# Editing a nanobody against PqqD

The target is coenzyme PQQ synthesis protein D (PqqD) from Zetaproteobacteria.

Target sequence: MALNMSDVVRRNPEIVHSDMDGETVMMSVNEGSYYGLNGVGSQIWELLEQEMSVDAICTELLGHFDVEEEQCRSEVLTFLEEMATSNVIEIA

Starting nanobody, numbered sequentially along the chain: QLQLVESGGGLVQAGGSLRLSCTASGSASMMGWFRQGPGKEREFVAVISPESGKTYYVDSVKGRFTISRDNAKNTLYLQMNSLKSEDTAVYYCAAIEYGGILFKYWGKGTRVTVSS

Predicted structure:
Amino acid sequence: MALNMSDVVRRNPEIVHSDMDGETVMMSVNEGSYYGLNGVGSQIWELLEQEMSVDAICTELLGHFDVEEEQCRSEVLTFLEEMATSNVIEIA
Amino acid sequence: QLQLVESGGGLVQAGGSLRLSCTASGSASMMGWFRQGPGKEREFVAVISPESGKTYYVDSVKGRFTISRDNAKNTLYLQMNSLKSEDTAVYYCAAIEYGGILFKYWGKGTRVTVSS
């Protein structure tokens, strides 16, 4: 699923999750599917306690990681698109 | 692609122990054990991240079950102690491939029956 920097994303409310000290295990109640997020994906998941634009997510992550701005945007978009394709997040 | 084969299930009395094994055909970013009891939905039991070594357990098995991995053998283990009748289920090994987030690869399962 293609996303733009101005898109607003949110957690799919049907996802149940547990924290693994910086990693996340999740389950889709309706689909019975299970997912796992690594440290970056878990950080994005935590930011999405409230819906946020892709641009806002990038801004927050740039504050926590020593990474080039354009690389951050590209990697965040790729990760959010994977999460959206897996129905872990949705476009608001 | 990634193939998972479970073993070690069987019949055991309540209070007993079993160790399940799952051999993987390759490496995974996260591996875990799931189970499905008679007439119940499949549920999460335990997960391990092979690279970080971090683990997480469902509350009902904490202190009784231990997940571990032998990276040299690509083998996942579940040591189950103090077994209860409610632990009766088919136990599945599952894995996430590198670059993914979905537990996409599943074994066929190994049956555990705990008799009272």
């Amino acid at each position: 699923m293609a996303l733009n920097m101005s898109d607003v994303v949110r957690r799919n409310p049907e996802i149940v999750h547990s924290d693994m000290d910086g990693e996340t295990v999740m389950m889709s109640v309706n689909e019975g599917s299970y997912y796992g997020l690594n440290g970056v994906g878990s950080q994005i998941w935590e930011l999405l306690e409230q819906e946020m634009s892709v641009d806002a997510i990038c801004t927050e992550l740039l504050g926590h990681f020593d990474v080039e701005e354009e690389q951050c945007r590209s990697e965040v978009l790729t990760f959010l698109e994977e999460m959206a394709t897996s129905n872990v997040i949705e476009i608001a | 692609q990634l193939q998972l084969v479970e073993s070690g299930g069987g019949l055991v009395q309540a209070g007993g122990s079993l160790r399940l094994s799952c051999t993987a055909s390759g490496s995974a970013s996260m591996m875990g054990w799931f189970r499905q009891g008679p007439g119940k939905e499949r549920e999460f039991v335990a997960v391990i991240s092979p690279e970080s070594g971090k683990t997480y357990y469902v509350d009902s098995v904490k202190g009784r079950f231990t997940i571990s991995r032998d990276n040299a053998k690509n083998t996942l283990y579940l040591q189950m102690n103090s077994l209860k009748s409610e632990d009766t289920a088919v136990y599945y090994c599952a894995a996430i491939e590198y670059g993914g987030i979905l537990f996409k690869y599943w074994g066929k399962g190994t049956r555990v029956t705990v008799s009272s």

Nothing here is measured in a lab: the structures and the effect of each edit are computer predictions.

## Round 1: I101S

Replacing the binder's Ile101 with serine is predicted to be deleterious. The isoleucine nestles among the target's Tyr35, Leu37, Glu82, Met83 and Ser86, where a strand meets a helix, and makes a backbone-to-backbone hydrogen bond with Gly36. With serine, the model finds no reliable binding arrangement, probably because a small polar group cannot fill this largely greasy site. Ile101 stays.

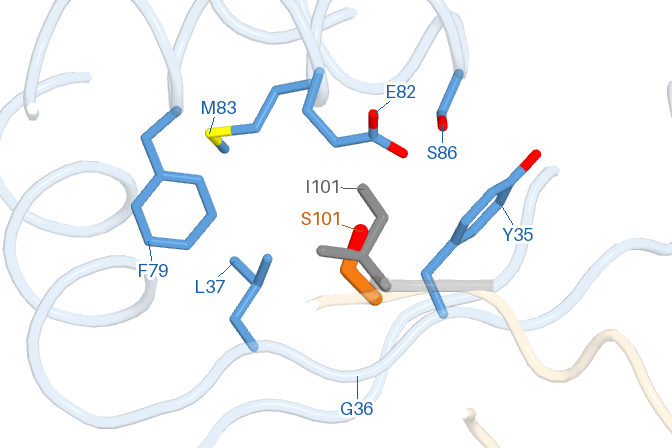
I101S laid onto the earlier pose, with the old side chain gray, the new one orange and target residues, including Tyr35, Leu37 and Met83, blue. The close-ups each come from a single predicted structure, whose polar contacts are dashed; only those that persist from model to model count as bonds in the text.

## Round 2: V47L

Leucine at binder position 47 is predicted to be neutral. Val47 rests against the target's Met20, whereas the longer leucine only grazes Val25. Elsewhere, the binder's Tyr56 gains a hydrogen bond to the target's Glu23. Loss and gain may cancel, and the baseline keeps valine.

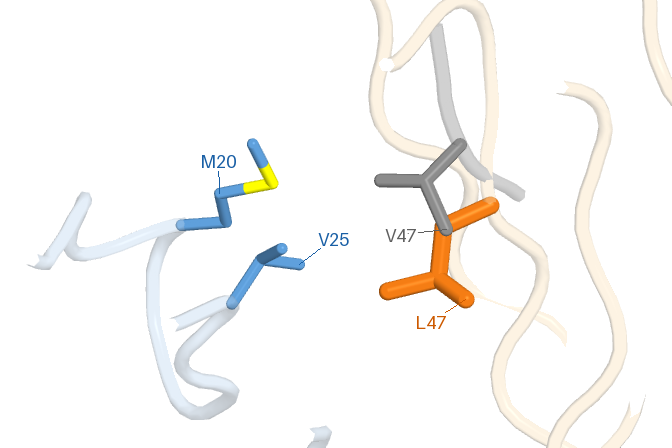
V47L beside the target's Met20 and Val25.

## Round 3: I101Q

With glutamine at binder position 101, the modelled interaction gets weaker. Isoleucine's fit between the target's strand and helix gives way to an uncertain placement of the nanobody. Glutamine has more reach than serine, so its polar amide or unbranched shape is the likelier problem. The edit is dropped.

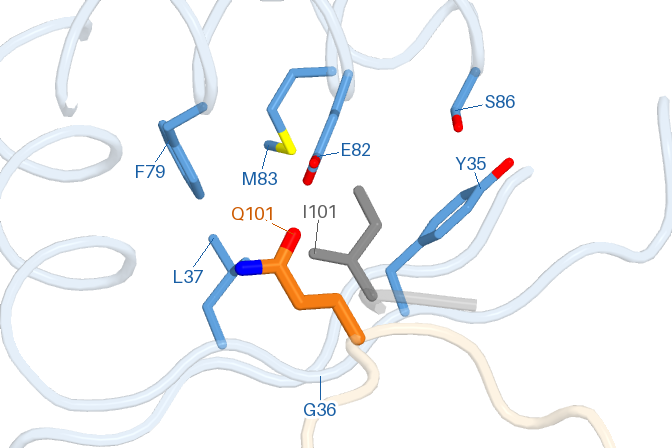
I101Q among target residues including Tyr35, Leu37 and Met83.

## Round 4: I101T

Threonine in place of the binder's Ile101 is disfavored by the calculation. It branches at the same carbon as isoleucine, but is shorter and carries a hydroxyl, and again no dependable pose emerges. Branching alone seems insufficient to preserve the packing against the target's Leu37 and Met83. The starting design remains the baseline.

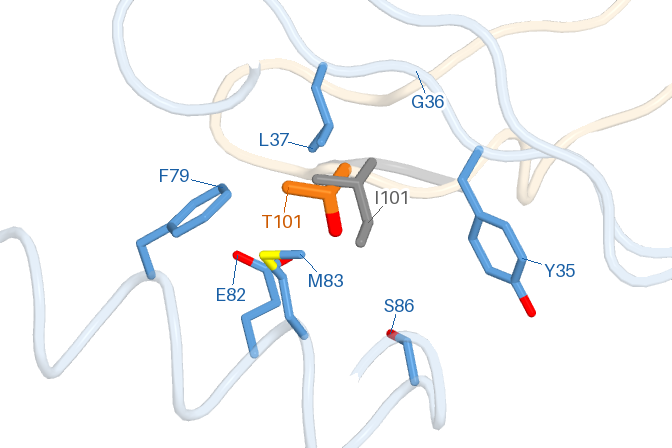
I101T with the target site around Leu37, Glu82 and Met83.

## Round 5: G100R

Changing the binder's Gly100 to arginine is expected to enhance affinity. Glycine has no consistent partner, while arginine lies along Glu82 on the target's helix and forms a salt bridge with it. The charge pairing plausibly outweighs the lost contact between the binder's Ile101 and the target's Ser86. G100R joins the baseline.

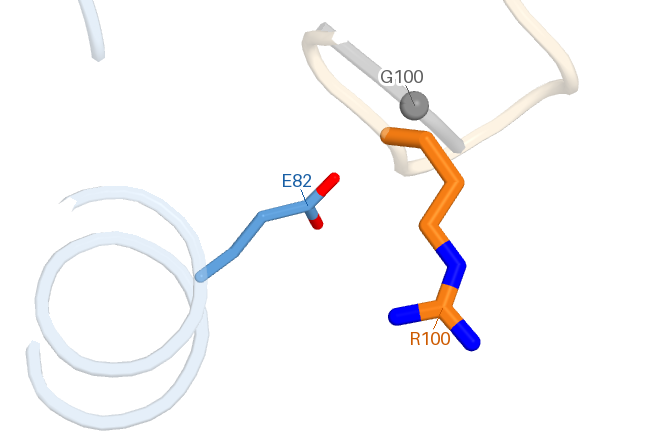
G100R next to the target's Glu82.

## Round 6: S49Y

Tyrosine at binder position 49 leaves the modelled interaction about as strong as before. Ser49 hydrogen-bonds to the target's Glu23; tyrosine instead bonds to Thr24 and leans against it. The binder's Arg42 also picks up a hydrogen bond to the backbone of the target's Gly32. This looks like an even trade, and Ser49 stays.

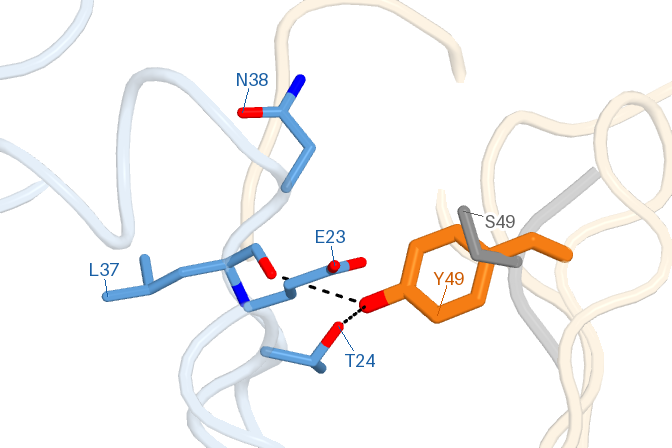
S49Y near the target's Glu23, Thr24, Leu37 and Asn38.

## Round 7: M30F

When the binder's Met30 becomes phenylalanine, the modelled interface improves. Methionine touches the target's Gly36 and Asn38, and the ring keeps both while adding Glu23 and Leu37. A broad, rigid side chain seems to cover this surface better than a flexible one. The binder also gains packing from Lys54 to the target's Asp21 and from Ile101 to Ser86. M30F is carried forward.

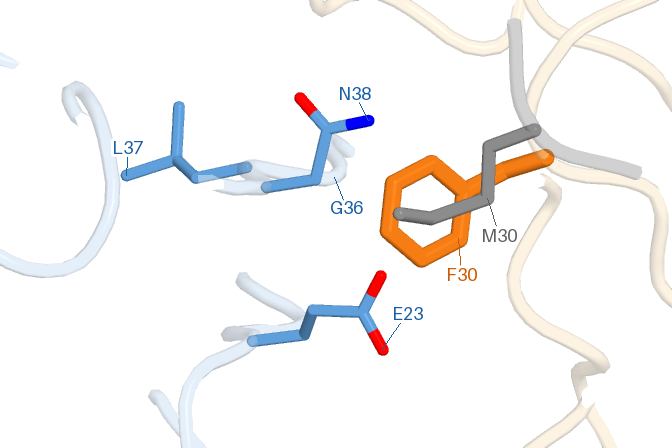
M30F with the target's Glu23, Gly36, Leu37 and Asn38.

## Round 8: I101P

Proline at binder position 101 is predicted to be strongly deleterious. Ile101 by now also reaches the target's Val88, but the variant cannot be placed with any certainty. Proline restricts the backbone and lacks an amide hydrogen, so it may disrupt the pairing with the target's Gly36 as well as the side-chain fit. The baseline is unchanged.

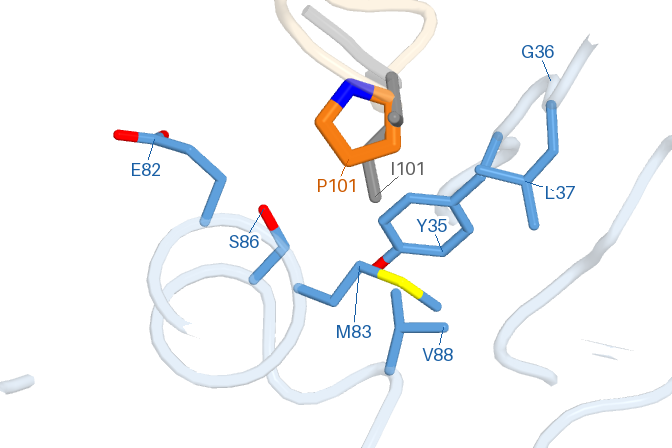
I101P amid target residues including Gly36, Met83 and Val88.

## Round 9: K54S+L102E

Serine at binder position 54 and glutamate at 102 are together favored by the calculation. Lys54 gives up its packing and salt bridge with the target's Asp21, which serine only brushes. Glu102 keeps leucine's contact with the target's Tyr35 and adds a hydrogen bond to Ser33, while the binder's Phe44 loses touch with the target's Tyr34. These mixed changes do not clearly explain the gain or show which edit supplies it. Both enter the baseline.

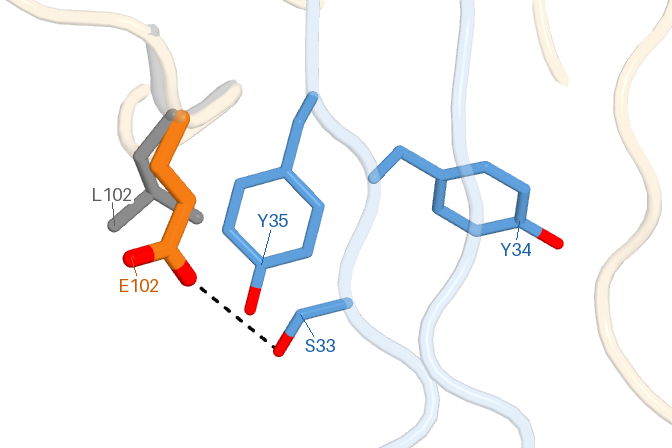
L102E alongside the target's Ser33, Tyr34 and Tyr35.

## Round 10: F30Y

Turning the binder's Phe30 into tyrosine is expected to reduce affinity. Tyrosine makes hydrogen bonds to the target's Glu23 and the backbone of Leu37, but no longer lies against Gly36 or Asn38. Accommodating the hydroxyl may shift the ring, and the new bonds may not repay the cost of shedding water. Phe30 is retained.

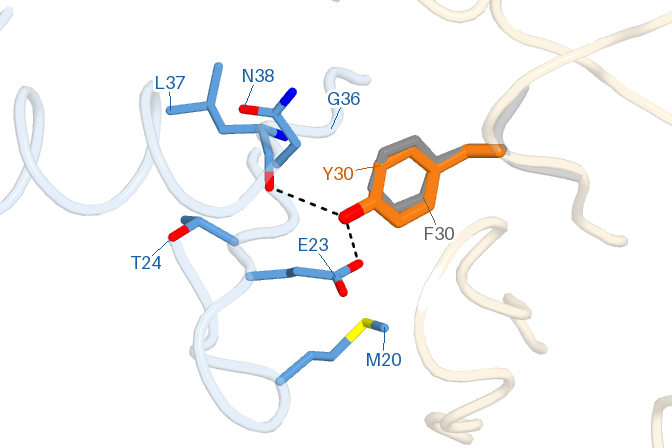
F30Y among target residues including Glu23, Gly36, Leu37 and Asn38.

## Round 11: F30L

With leucine at binder position 30, the modelled interface deteriorates sharply. Of the target residues that phenylalanine covers, Glu23, Leu37 and Asn38 are lost and only Gly36 remains. Hydrophobic character is apparently not enough without the ring's span. The edit is discarded.

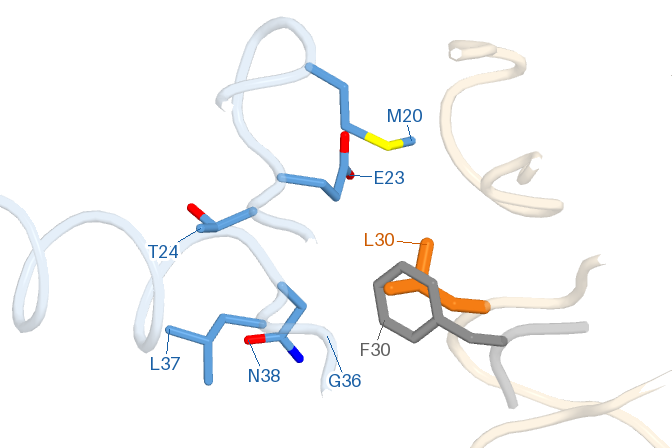
F30L facing the target patch around Glu23, Gly36 and Leu37.

## Round 12: R100G+E102L

Returning binder positions 100 and 102 to glycine and leucine is predicted to be neutral. The salt bridge to the target's Glu82 and the hydrogen bond to Ser33 disappear, though Leu102 still meets the target's Tyr35 and Gly100 skims Gly36. New packing between the binder's Glu51 and the target's Asn38 may compensate, but neither polar link looks essential here. The baseline keeps Arg100 and Glu102.

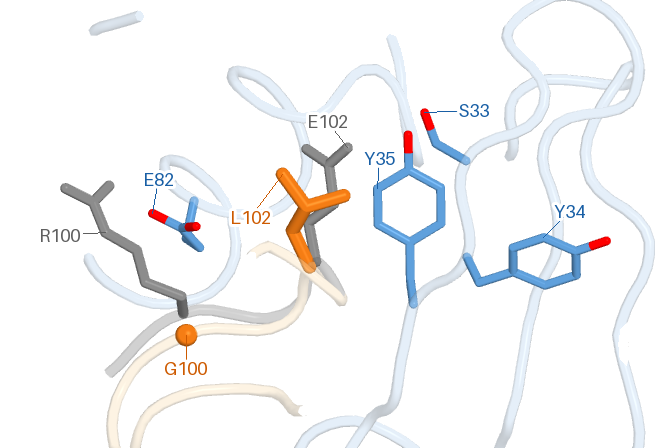
R100G+E102L with the target's Ser33, Tyr34, Tyr35 and Glu82.

## Round 13: P50V

Valine in place of the binder's Pro50 is predicted to be beneficial. Proline hardly reaches the target's Glu23, and valine has no lasting target contact, so the effect is probably indirect. Removing proline's constraint may let the nanobody settle differently: its Phe44 regains the target's Tyr34, and its Ile96 now meets Tyr35. P50V becomes part of the baseline.

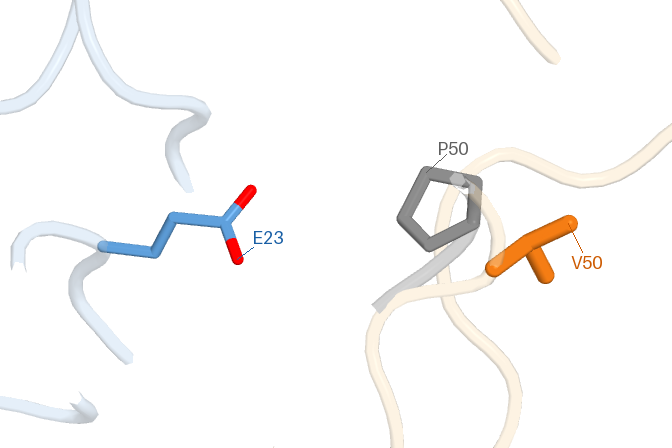
P50V near the target's Glu23.

## Round 14: E102L

Restoring leucine alone at binder position 102 makes no appreciable difference to predicted affinity. Both side chains rest on the target's Tyr35, and Glu102 already lacks its Ser33 bond in this baseline. The binder's Ser54 gains contact with the target's Met20. The charge at 102 seems dispensable, which hints, without proof, that K54S matters more in round 9. Glu102 stays.

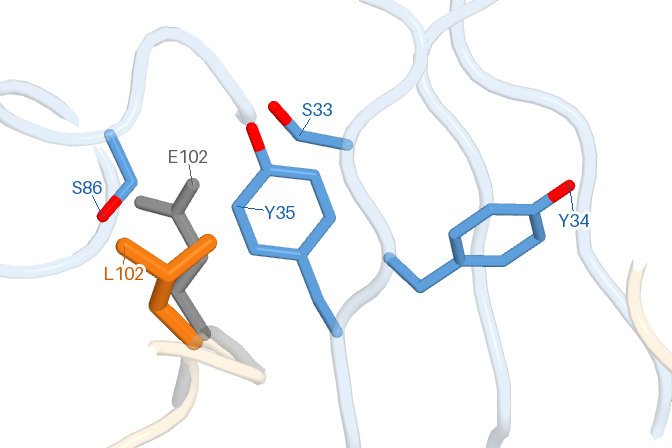
E102L beside the target's Ser33, Tyr34, Tyr35 and Ser86.

## Round 15: I101N

Asparagine at binder position 101 is disfavored by the calculation. It keeps the backbone bond to the target's Gly36, still contacts Leu37 and Met83, and adds hydrogen bonds to Glu82. However, it loses Tyr35, Phe79 and Ser86. The binder also loses Arg100's salt bridge and Phe44's packing against the target's Tyr34. Polar bonds appear a poor substitute for filling this pocket, and Ile101 remains.

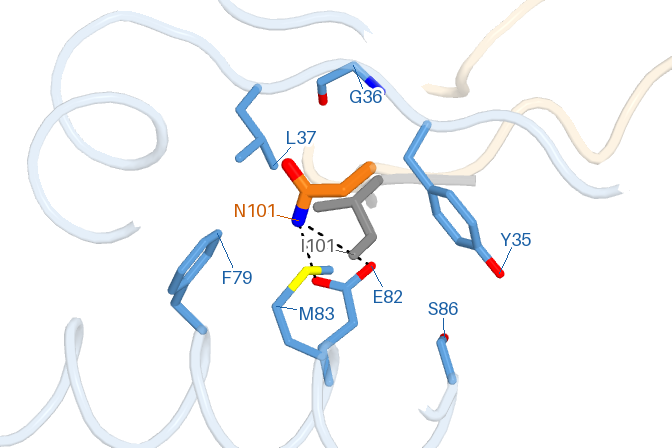
I101N among target residues including Tyr35, Phe79, Glu82 and Ser86.

## Round 16: S49K

When lysine replaces the binder's Ser49, the modelled interaction gets much weaker. The hydrogen bond moves from the target's Glu23 to Thr24, a switch tolerated with tyrosine. This time, though, the binder's Ser52 also loses its bond to Glu23, and Phe30 comes away from Met20 and Glu23. That wider disruption is the likelier cause, even though a positive charge might seem to suit a nearby glutamate. Ser49 is kept.

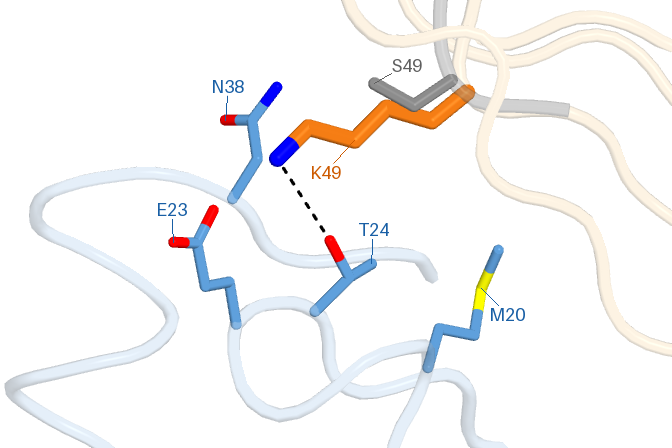
S49K with the target's Met20, Glu23, Thr24 and Asn38.

## Round 17: T55M

Methionine at binder position 55 is predicted to be neutral. Like threonine, it makes only glancing contact with the target's Met20, although the neighboring Ser54 now settles against that residue. Position 55 seems too peripheral for a longer side chain to help, and the baseline stands.

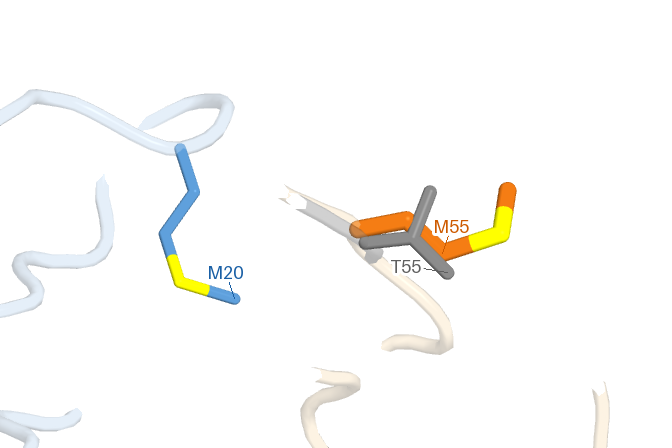
T55M near the target's Met20.

## Round 18: F30N+S54G

Asparagine at binder position 30 with glycine at 54 is expected to reduce affinity greatly. In the baseline, Phe30 covers the target's Met20, Glu23, Gly36 and Leu37, while Ser54 only skirts Met20, Asp21 and Glu23. The variant has no trustworthy pose. Losing the ring would fit round 11, but added flexibility from glycine cannot be ruled out. Neither edit is kept.

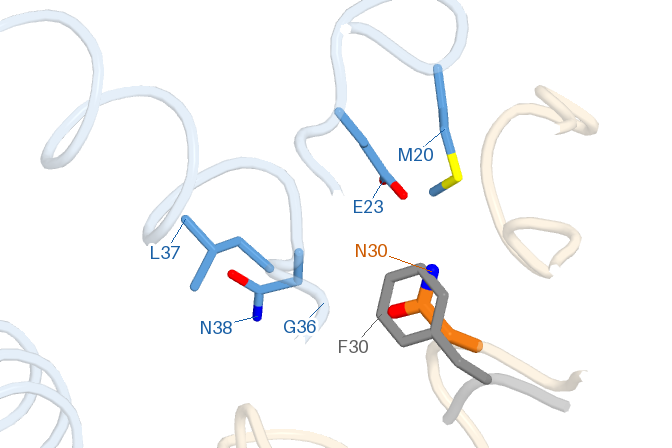
F30N with target residues including Met20, Glu23, Gly36 and Leu37.

## Round 19: R100S+F103L

With serine at binder position 100 and leucine at 103, the modelled interface deteriorates. Serine cannot keep the salt bridge to the target's Glu82. Leu103 preserves phenylalanine's backbone bond and packing with the target's Tyr34 but loses Tyr35, and the binder's Ile96 loses Gly36. New binder contacts, from Ser54 to Met20 and from the Ile101 backbone to Glu82, apparently do not compensate. Round 12 makes F103L the likelier cause, but it is not tested alone. Both edits are dropped.

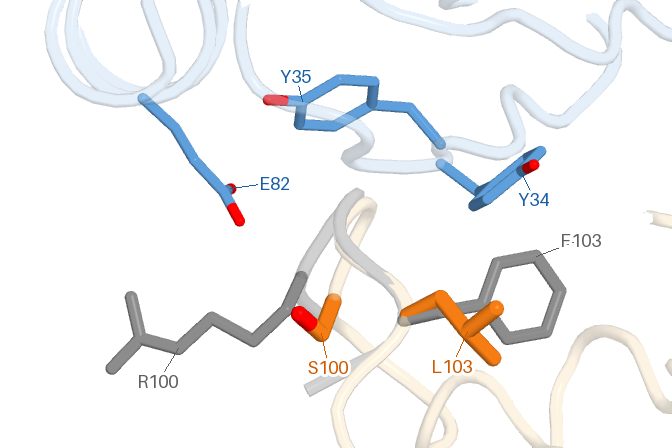
R100S+F103L beside the target's Tyr34, Tyr35 and Glu82.

## The final design: M30F+P50V+K54S+G100R+L102E

The best design is the baseline set in round 13. The calculation favors it by a wide margin over the starting nanobody and predicts its interface with confidence.

Final sequence: QLQLVESGGGLVQAGGSLRLSCTASGSASFMGWFRQGPGKEREFVAVISVESGSTYYVDSVKGRFTISRDNAKNTLYLQMNSLKSEDTAVYYCAAIEYGRIEFKYWGKGTRVTVSS

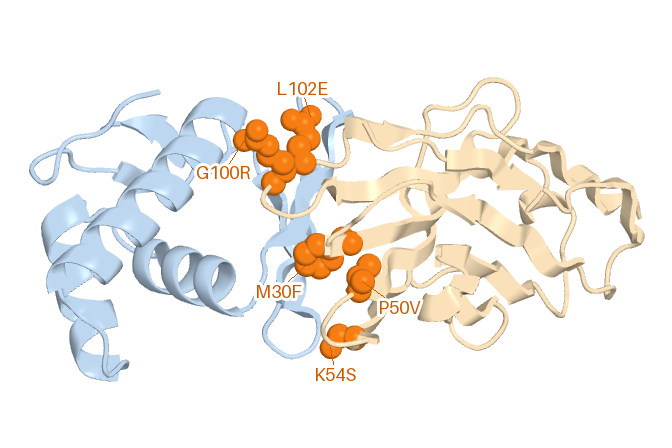
The final complex, with the target pale blue, the binder pale orange and side chains that differ from the start as orange spheres.

## What PqqD wants from a binder

The predictions favor a binder that pairs its backbone with the target's Tyr34 and Gly36, through positions 103 and 101, and surrounds that pairing with hydrophobic packing. Isoleucine is preferred at 101, between the target's strand and helix, over serine, threonine, asparagine, glutamine and especially proline. The binder's Phe34, Phe44, Ile96 and Phe103 cover the target's Tyr34 and Tyr35, and the ring at 103 is probably worth keeping.

At binder position 30, the calculation favors a plain aromatic ring spanning the target's Met20, Glu23, Gly36 and Leu37. Methionine and tyrosine fare worse, and leucine much worse. Nearby, the binder's Ser49 and Ser52 hydrogen-bond to Glu23, while Val47 and Tyr56 cover Met20 and Val25. Position 49 tolerates tyrosine, but the predictions argue strongly against lysine. At 50 they prefer valine to proline, apparently for indirect reasons.

Charge looks secondary. The binder's Arg100, opposite the target's Glu82, is favored when introduced but later appears dispensable. Position 102 accepts glutamate or leucine, and the salt bridge from Lys54 is not required. Above all, the predictions favor preserving the close nonpolar fit at 30 and 101, even when a replacement offers extra hydrogen bonds.